The starting design is a 63-residue minibinder that lays two helices against a phospholipase/carboxylesterase/thioesterase domain-containing protein from Eurotiomycetidae.

Target sequence: MALNMEAENRTFPDLHIVEPQAPHTHTAIFLHGRGSNGPEFTEDLFSSKTSGGQDLPSLFPSWRWVFPSSGSRWNATFMEHQSAWFDIASLADTNRRQDLQIQGLKESSQYVLGVIEREIELLGGRSDNIIFGGLSQGMATALWTLLCSPGRVKGRIGAFVGCCGWIPFTLHIDQAIQLYRSKYASELGTSMCLIMPAFLLGTTGCPPFDSKPEEVKAVLSTPVLLLHGTDDAVVDISLGQQACQLLKEMGMDVKFYEYSGAENEGHWIKEPDGFDQIAAFLESKTS

Starting design: MTKKEKEIFVPFNQDFMESVIARNEKFQADPESDYTKDDKAHEVVFVDWMLGAWSAYIEYLRQ

Co-folded model of the target and the binder:
């Protein structure tokens, strides 16, 4: 069984980087959705404006913007290569064929953690000057990466922004939370945050064994903004709502913003409203 | 983790493995599922993989 899940060597494309316009203070790392790539996501995201008529790089001129690309990955369900972080059989039911998701989540989270570590180093070790996030499958990958990061990331991330996505293995995370609440809450008090990262790391075969409780608590103190279209025809809003609920149950500070009428059949960030929310959130968490 | 925390985590993870098995048994028996026979068989493979990974993790915690 474990032999079938051995990690494959995987080469990721070069990072797409937008250098800061002013002295570098923060780095934002954002993951694209399935079918996209770093350069395309950069262009799509930066073409949108707030109500004040400004784009994100103009609002944050000291930020370095890093857009990793997933590269091509075989999809077993469609029997073709797709631009994807991990293989997934159905966006309508992310619990279908969860076995397909494991290898990609492991490979992609390890890669993205490496990117985060290098950017933290560039920032003089200040992990709280990192902004992290993603859209759709990129949000799922980014959340997985964040929750598996204790032990490698030693402090909180400055902020997390997720759009139109979900959290992988929602069913099993919910089972673990319910078990904890029914049988273990009195033994550990409010220490659910100490159990869940170990569970997530165990699920992907990442080594959970070096993380310290204080490092776990630090990463879980990362403030989170999730955005989701109520009319999203690609990733149902209930999946984003479940992600919000589970993160809150882990003890995270999560704000959830809903909207309607976004482009791409609701599967995008509403302009200008969603960008107003992102800008206000990032300004409040990074000033 | 402290030694005391590890002593709680072992039984927690054992109970979790049992709950995953129980849930999979209900899933396999569900007459209203629209999952194909093949999809259900792959769910068994996934659960077996999880149990293997969790057994290794529990063994680590006991050390």
């Amino acid at each position: 069984m474990a032999l079938n899940m051995e990690a494959e060597n995987r080469t990721f494309p070069d990072l797409h980087i937008v250098e800061p316009q002013a002295p570098h203070t923060h780095t934002a790392i954002f993951l694209h959705g399935r079918g996209s790539n770093g350069p395309e996501f950069t262009e799509d995201l930066f073409s949108s404006k707030t109500s004040g008529g400004q784009d994100l790089p103009s609002l944050f001129p000291s930020w370095r913007w890093v857009f990793p690309s997933s590269g091509s990955r075989w999809n077993a369900t469609f029997m073709e290569h797709q631009s994807a972080w991990f293989d997934i059989a159905s966006l309508a039911d992310t619990n279908r064929r969860q076995d397909l998701q494991i290898q990609g989540l492991k490979e992609s989270s390890q890669y993205v953690l490496g990117v985060i570590e290098r950017e933290i180093e560039l920032l003089g070790g200040r992990s709280d000057n990192i902004i992290f996030g993603g859209l759709s499958q990129g949000m799922a990958t980014a959340l997985w990466t964040l929750l598996c990061s204790p032990g490698r990331v030693k402090g909180r991330i400055g902020a997390f922004v997720g759009c139109c996505g979900w959290i992988p293995f929602t069913l099993h995370i919910d089972q673990a939370i319910q078990l904890y609440r029914s049988k273990y809450a009195s033994e550990l008090g409010t220490s659910m945050c100490l159990i869940m990262p170990a569970f997530l790391l165990g699920t992907t075969g990442c080594p959970p064994f070096d993380s310290k409780p204080e490092e776990v608590k630090a990463v879980l103190s990362t403030p989170v903004l999730l955005l989701h279209g109520t009319d999203d025809a690609v990733v149902d809003i209930s999946l984003g709502q479940q992600a919000c609920q589970l993160l809150k149950e882990m003890g995270m500070d999560v704000k959830f913003y809903e909207y309607s009428g976004a482009e791409n059949e609701g599967h995008w960030i509403k302009e200008p409203d969603g960008f107003d929310q992102i800008a206000a959130f990032l300004e409040s968490k990074t000033s | 983790m402290t030694k005391k925390e590890k002593e709680i985590f072992v039984p927690f993870n054992q109970d979790f493995m049992e709950s995953v098995i129980a849930r999979n048994e209900k899933f396999q028996a569900d007459p209203e599922s629209d999952y194909t026979k093949d999809d259900k068989a792959h769910e068994v493979v996934f659960v077996d993989w999880m149990l293997g990974a969790w057994s290794a993790y529990i063994e680590y915690l006991r050390q």

The binder's first helix sets F12 and F16 against the target helix running from H172 to Y184. Its connecting loop lies by target D93 and R96, and its second helix stretches from target R97 past I102 to F209. All structures and effects on binding described here are a model's plausible estimates rather than measurements.

## Trial 1: D15F

In the first helix, D15 forms a salt bridge with target K183, hydrogen-bonds to Y184 and rests against L179. Replacing it with phenylalanine is predicted to weaken binding greatly, and no reliable bound arrangement emerges. A likely reason is that the ring can make neither polar interaction.

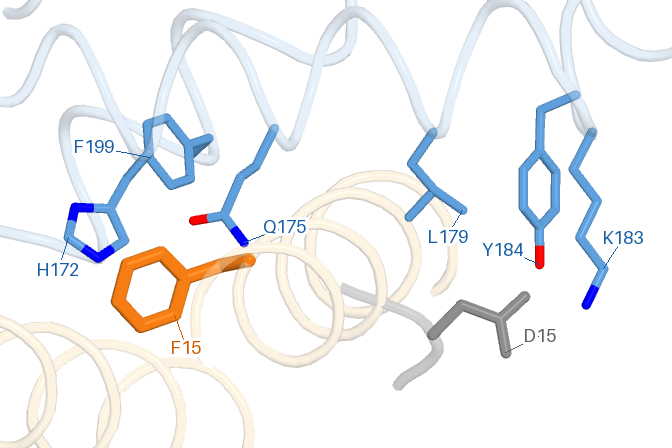
D15F overlaid on the earlier pose, with the old side chain gray, the new one orange and target residues, including L179, K183 and Y184, blue. The close-ups each come from a single predicted structure, whose polar contacts are dashed; the text follows the consensus of the predictions, so the two can differ.

## Trial 2: I8M and M50S

I8, in the first helix, touches target Y184 and L188, while M50, in the second, touches target H172. With both mutated, predicted affinity decreases sharply. The binder's placement becomes uncertain; lost nonpolar packing may be responsible, but the two effects cannot be separated.

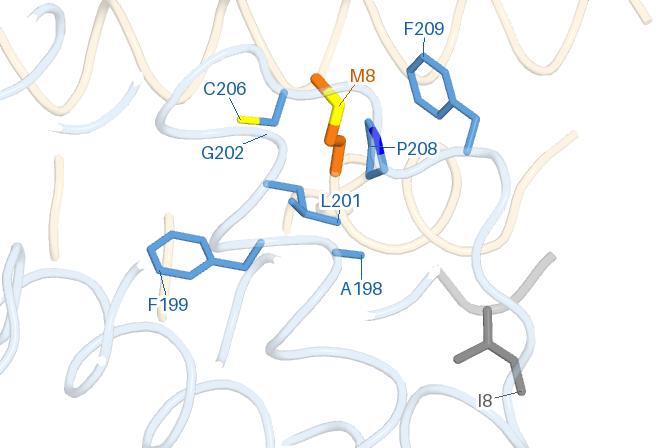
The I8M variant on the earlier pose, with target residues including A198, F199, G202 and F209.

## Trial 3: F9A and S19A

Two first-helix residues become alanine: F9, which lies against target L188, L194 and I195, and S19, whose backbone hydrogen-bonds to target Q175. The pair is predicted to strengthen binding, and this variant becomes the working design.

A9 makes no consistent contact, whereas A19 keeps the hydrogen bond and also rests against target Q175. Binder M1 and E5 now reach target P213 and L194, respectively, and binder W54 hydrogen-bonds to the backbone of target A198. Alanine's preference for helices, or room to settle once the ring is gone, could explain the gain, though neither mutation can be credited alone.

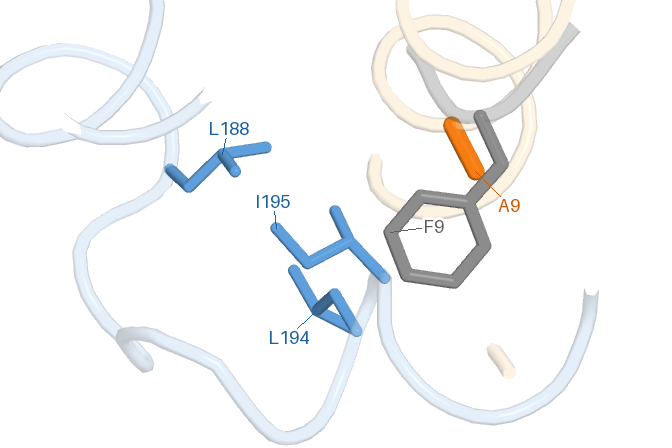
F9A with target L188, L194 and I195.

## Trial 4: A9S and F46W

A9 has no regular partner, but F46, in the second helix, sits among target Q98, D99, I102, F169 and H172. The double mutant underperforms the working design by a wide margin in silico. It has no dependable pose. Tryptophan may be too large for this site, and serine may make the first helix less stable.

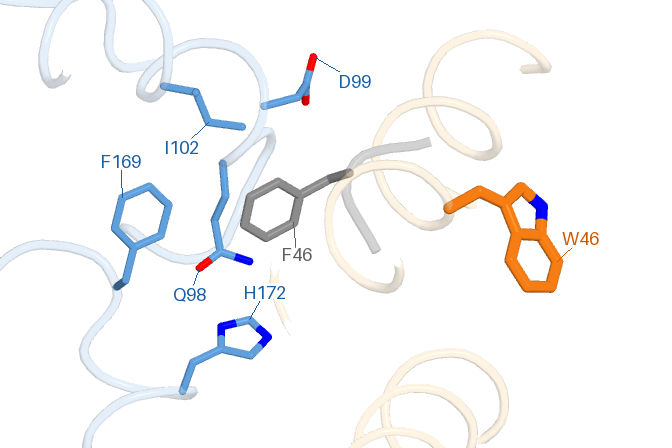
F46W on the earlier pose, among target Q98, D99, I102, F169 and H172.

## Trial 5: F12L and Y57V

These mutations remove a ring from each helix. F12 contacts target A176, L179, Y180, Y184 and I195, and Y57 contacts target A198, L201 and F209. Predicted affinity drops steeply. The new contacts cannot be assigned, but smaller side chains plausibly leave one or both hydrophobic patches poorly covered.

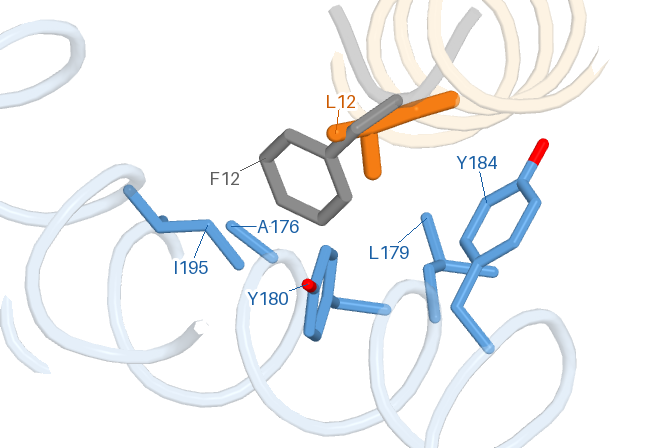
F12L with target A176, L179, Y180, Y184 and I195.

## Trial 6: Y57I

Here Y57 alone changes, putting isoleucine where tyrosine meets target A198, L201 and F209. The mutation is predicted to diminish binding severely, leaving the complex ill defined. Isoleucine, like valine, is short and branches near the backbone, so both variants suggest that this site needs the reach or flat face of a ring.

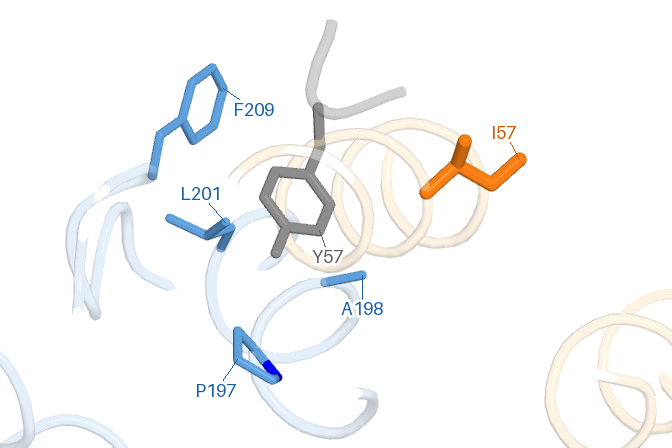
Y57I on the earlier pose, beside target P197, A198, L201 and F209.

## Trial 7: D15W

Tryptophan replaces the aspartate that touches target L179 and bonds with K183 and Y184. Binding is predicted to weaken greatly, with no trustworthy placement of the binder. As with phenylalanine, extra nonpolar surface seems a poor exchange for a charged partner to the lysine.

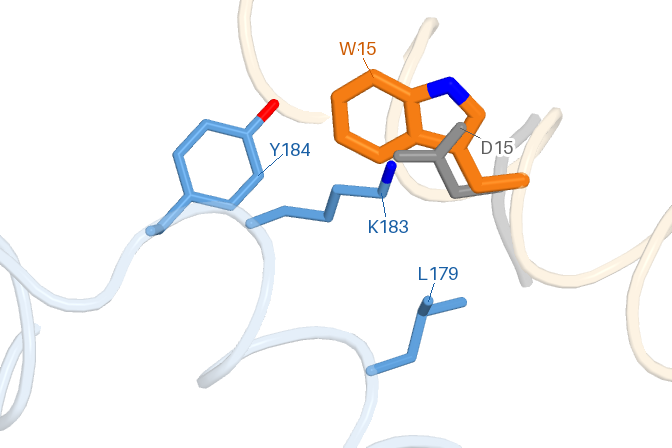
D15W with target L179, K183 and Y184.

## Trial 8: R23Q

R23, late in the first helix, lies against target L171 and Q175. With glutamine there, the design underperforms heavily in silico. The model is too uncertain to show why, although arginine's length or its positive charge may matter.

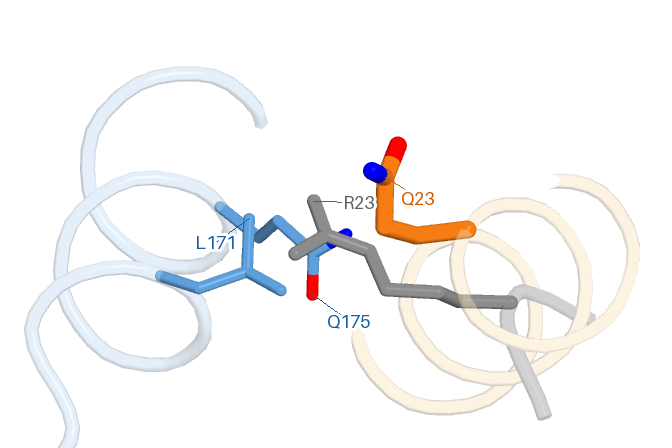
R23Q with target L171 and Q175.

## Trial 9: A53Q

A53, in the second helix, touches target G202. When it becomes glutamine, predicted affinity increases, and A53Q joins F9A and S19A in the working design.

Q53 still touches only that glycine. Elsewhere, binder R23 gains hydrogen bonds to target H172 and Q175, and binder H42 reaches target M1. Glycine may leave room for a longer neighbor, but the local contacts do not explain the improvement.

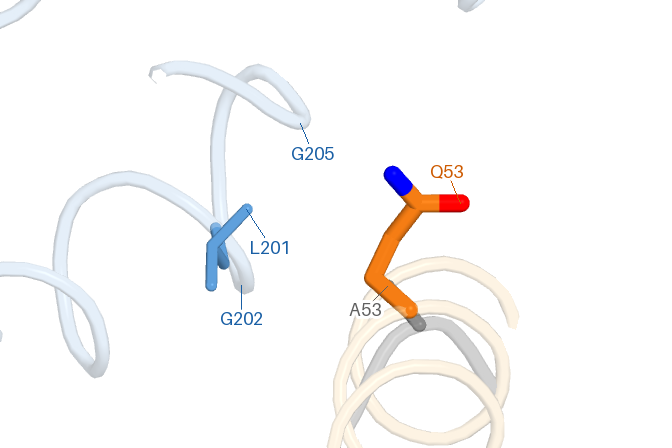
A53Q with target L201, G202 and G205.

## Trial 10: E5Y and D15L

E5, early in the first helix, leans on target L194, while D15 holds its polar links to target K183 and Y184. Together the mutations are predicted to diminish binding greatly.

Y5 adds a contact with target P213. L15 touches target L179 and K183 but makes neither polar link, and the backbone of binder P11 also loses its hydrogen bond to target Y184. Given the two single mutations of D15, losing aspartate is the likelier cause, though Y5 may contribute.

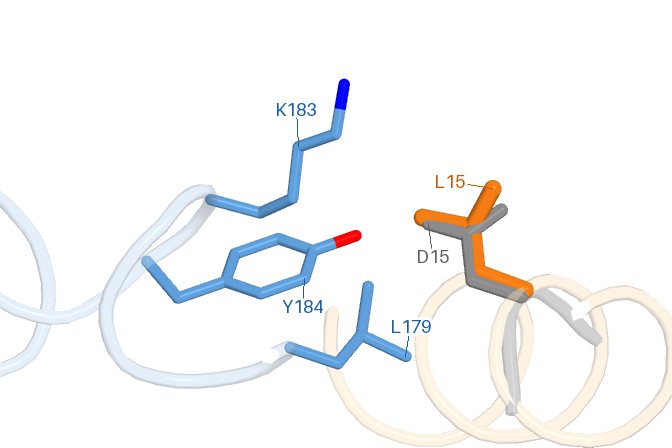
D15L with target L179, K183 and Y184.

## Trial 11: F46K and W54V

In the second helix, F46 now nestles among target M5, Q98, D99, I102 and F169. W54 covers target A198 and G202 and hydrogen-bonds to the A198 backbone. Replacing both brings a large decrease in predicted affinity, and no clear binding mode remains. Lysine would put a charge into a partly hydrophobic site, and valine's side chain cannot donate a hydrogen bond; either could be costly.

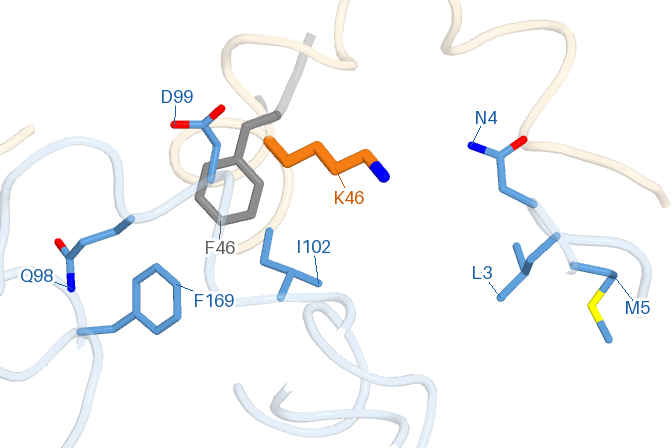
F46K with target residues including M5, Q98, D99, I102 and F169.

## Trial 12: F16W and M50F

F16 contacts target H172, Q175, A176, L179, A198 and F199, while M50 spans target H172, G202 and T203. Enlarging both is predicted to weaken binding.

W16 gains a hydrogen bond to target Q175 but loses H172 and A198, and F50 trades all its former partners for target F199. Binder R23 also loses its hydrogen bond to target H172. The larger rings may disturb the fit around that histidine, with each one's share unknown.

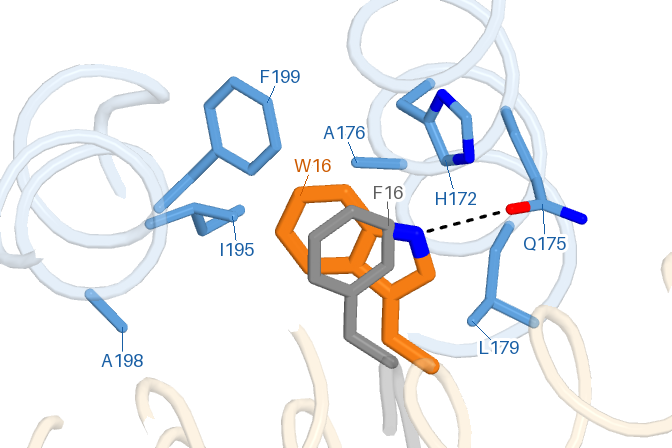
F16W with target residues including H172, Q175, A176, L179 and F199.

## Trial 13: E5V and D39L

Two acidic residues become nonpolar. E5 touches target L194, and D39, in the second helix, forms a salt bridge with target R96 and lies against R97. The variant falls far short of the working design in silico and cannot be placed reliably. Losing the salt bridge is a reasonable explanation, although D39L is not tested alone.

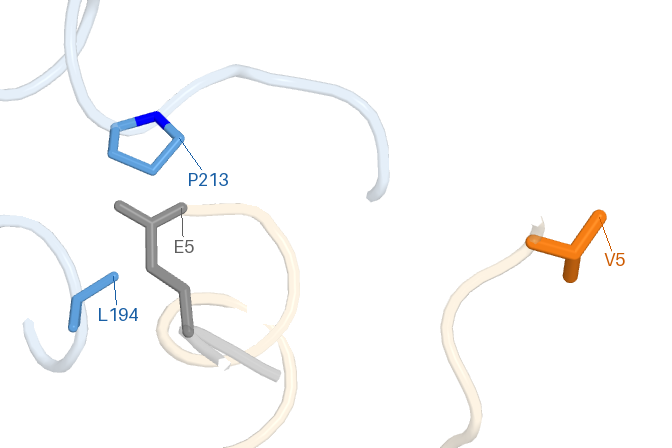
E5V on the earlier pose, near target L194 and P213.

## Trial 14: E5K and Y60R

Positive charges replace E5, beside target L194, and Y60, which meets target F209 and D210 at the end of the second helix. Predicted affinity decreases sharply.

K5 has no lasting contact, and R60 keeps only target F209, forming no salt bridge with D210. Binder R23 also loses its hydrogen bond to target Q175. Reduced packing or the shift in charge, at either position, could account for the result.

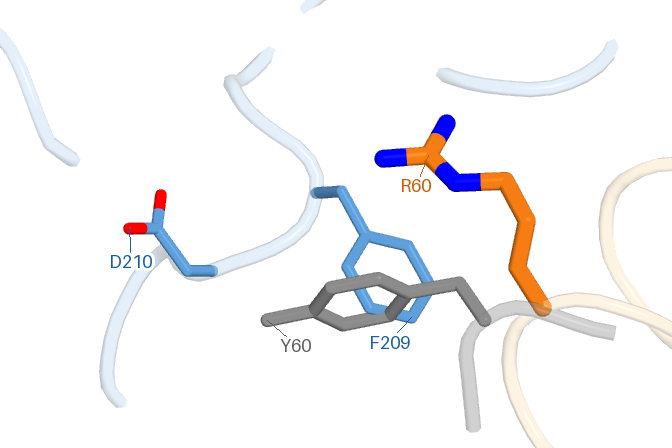
Y60R with target F209 and D210.

## Trial 15: M50L

Leucine takes the place of the methionine lying across target H172, G202 and T203. This mutation is predicted to diminish binding. L50 keeps the latter two contacts but not the histidine, while binder F12 and F16 both lose touch with target A198. Since phenylalanine at position 50 also misses target H172, methionine's flexible, unbranched chain may be better suited to spanning this gap.

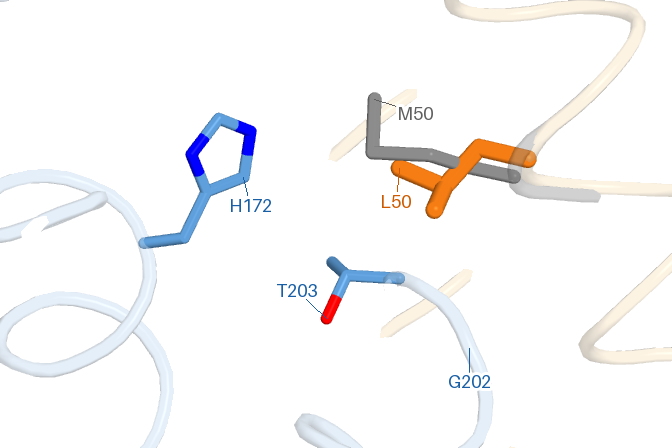
M50L with target H172, G202 and T203.

## What the target wants from a binder

The best design of the series carries F9A, S19A and A53Q. It far outperforms the starting design in silico, and its interface is modelled with confidence.

Final design: MTKKEKEIAVPFNQDFMEAVIARNEKFQADPESDYTKDDKAHEVVFVDWMLGQWSAYIEYLRQ

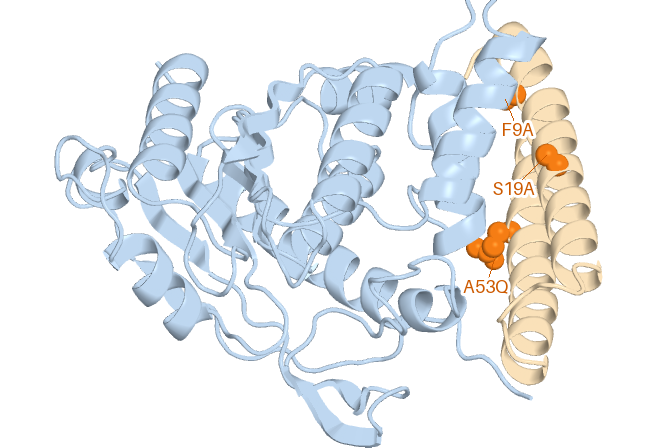
The whole final complex, with the target pale blue, the binder pale orange and side chains that differ from the start as orange spheres.

The predictions favor keeping the binder's aromatic residues: F12 and F16 against the target's H172–Y184 helix, F46 by target I102 and F169, and W54, Y57 and Y60 along the target stretch from A198 to D210. Of these, only Y57 is tested alone. Nearby, they favor flexible methionine at position 50, glutamine at 53 and, as a pair, small alanines at 9 and 19.

Charged residues complete the predicted interface. The clearest preference is for aspartate at 15, facing target K183 and Y184. Arginine is favored at 23, beside target H172 and Q175, and, less certainly, aspartate at 39, opposite target R96. The predictions argue against trading these aspartates for hydrophobic groups, shortening R23, replacing the listed rings with aliphatic or charged side chains and, more tentatively, enlarging F16 or F46 to tryptophan.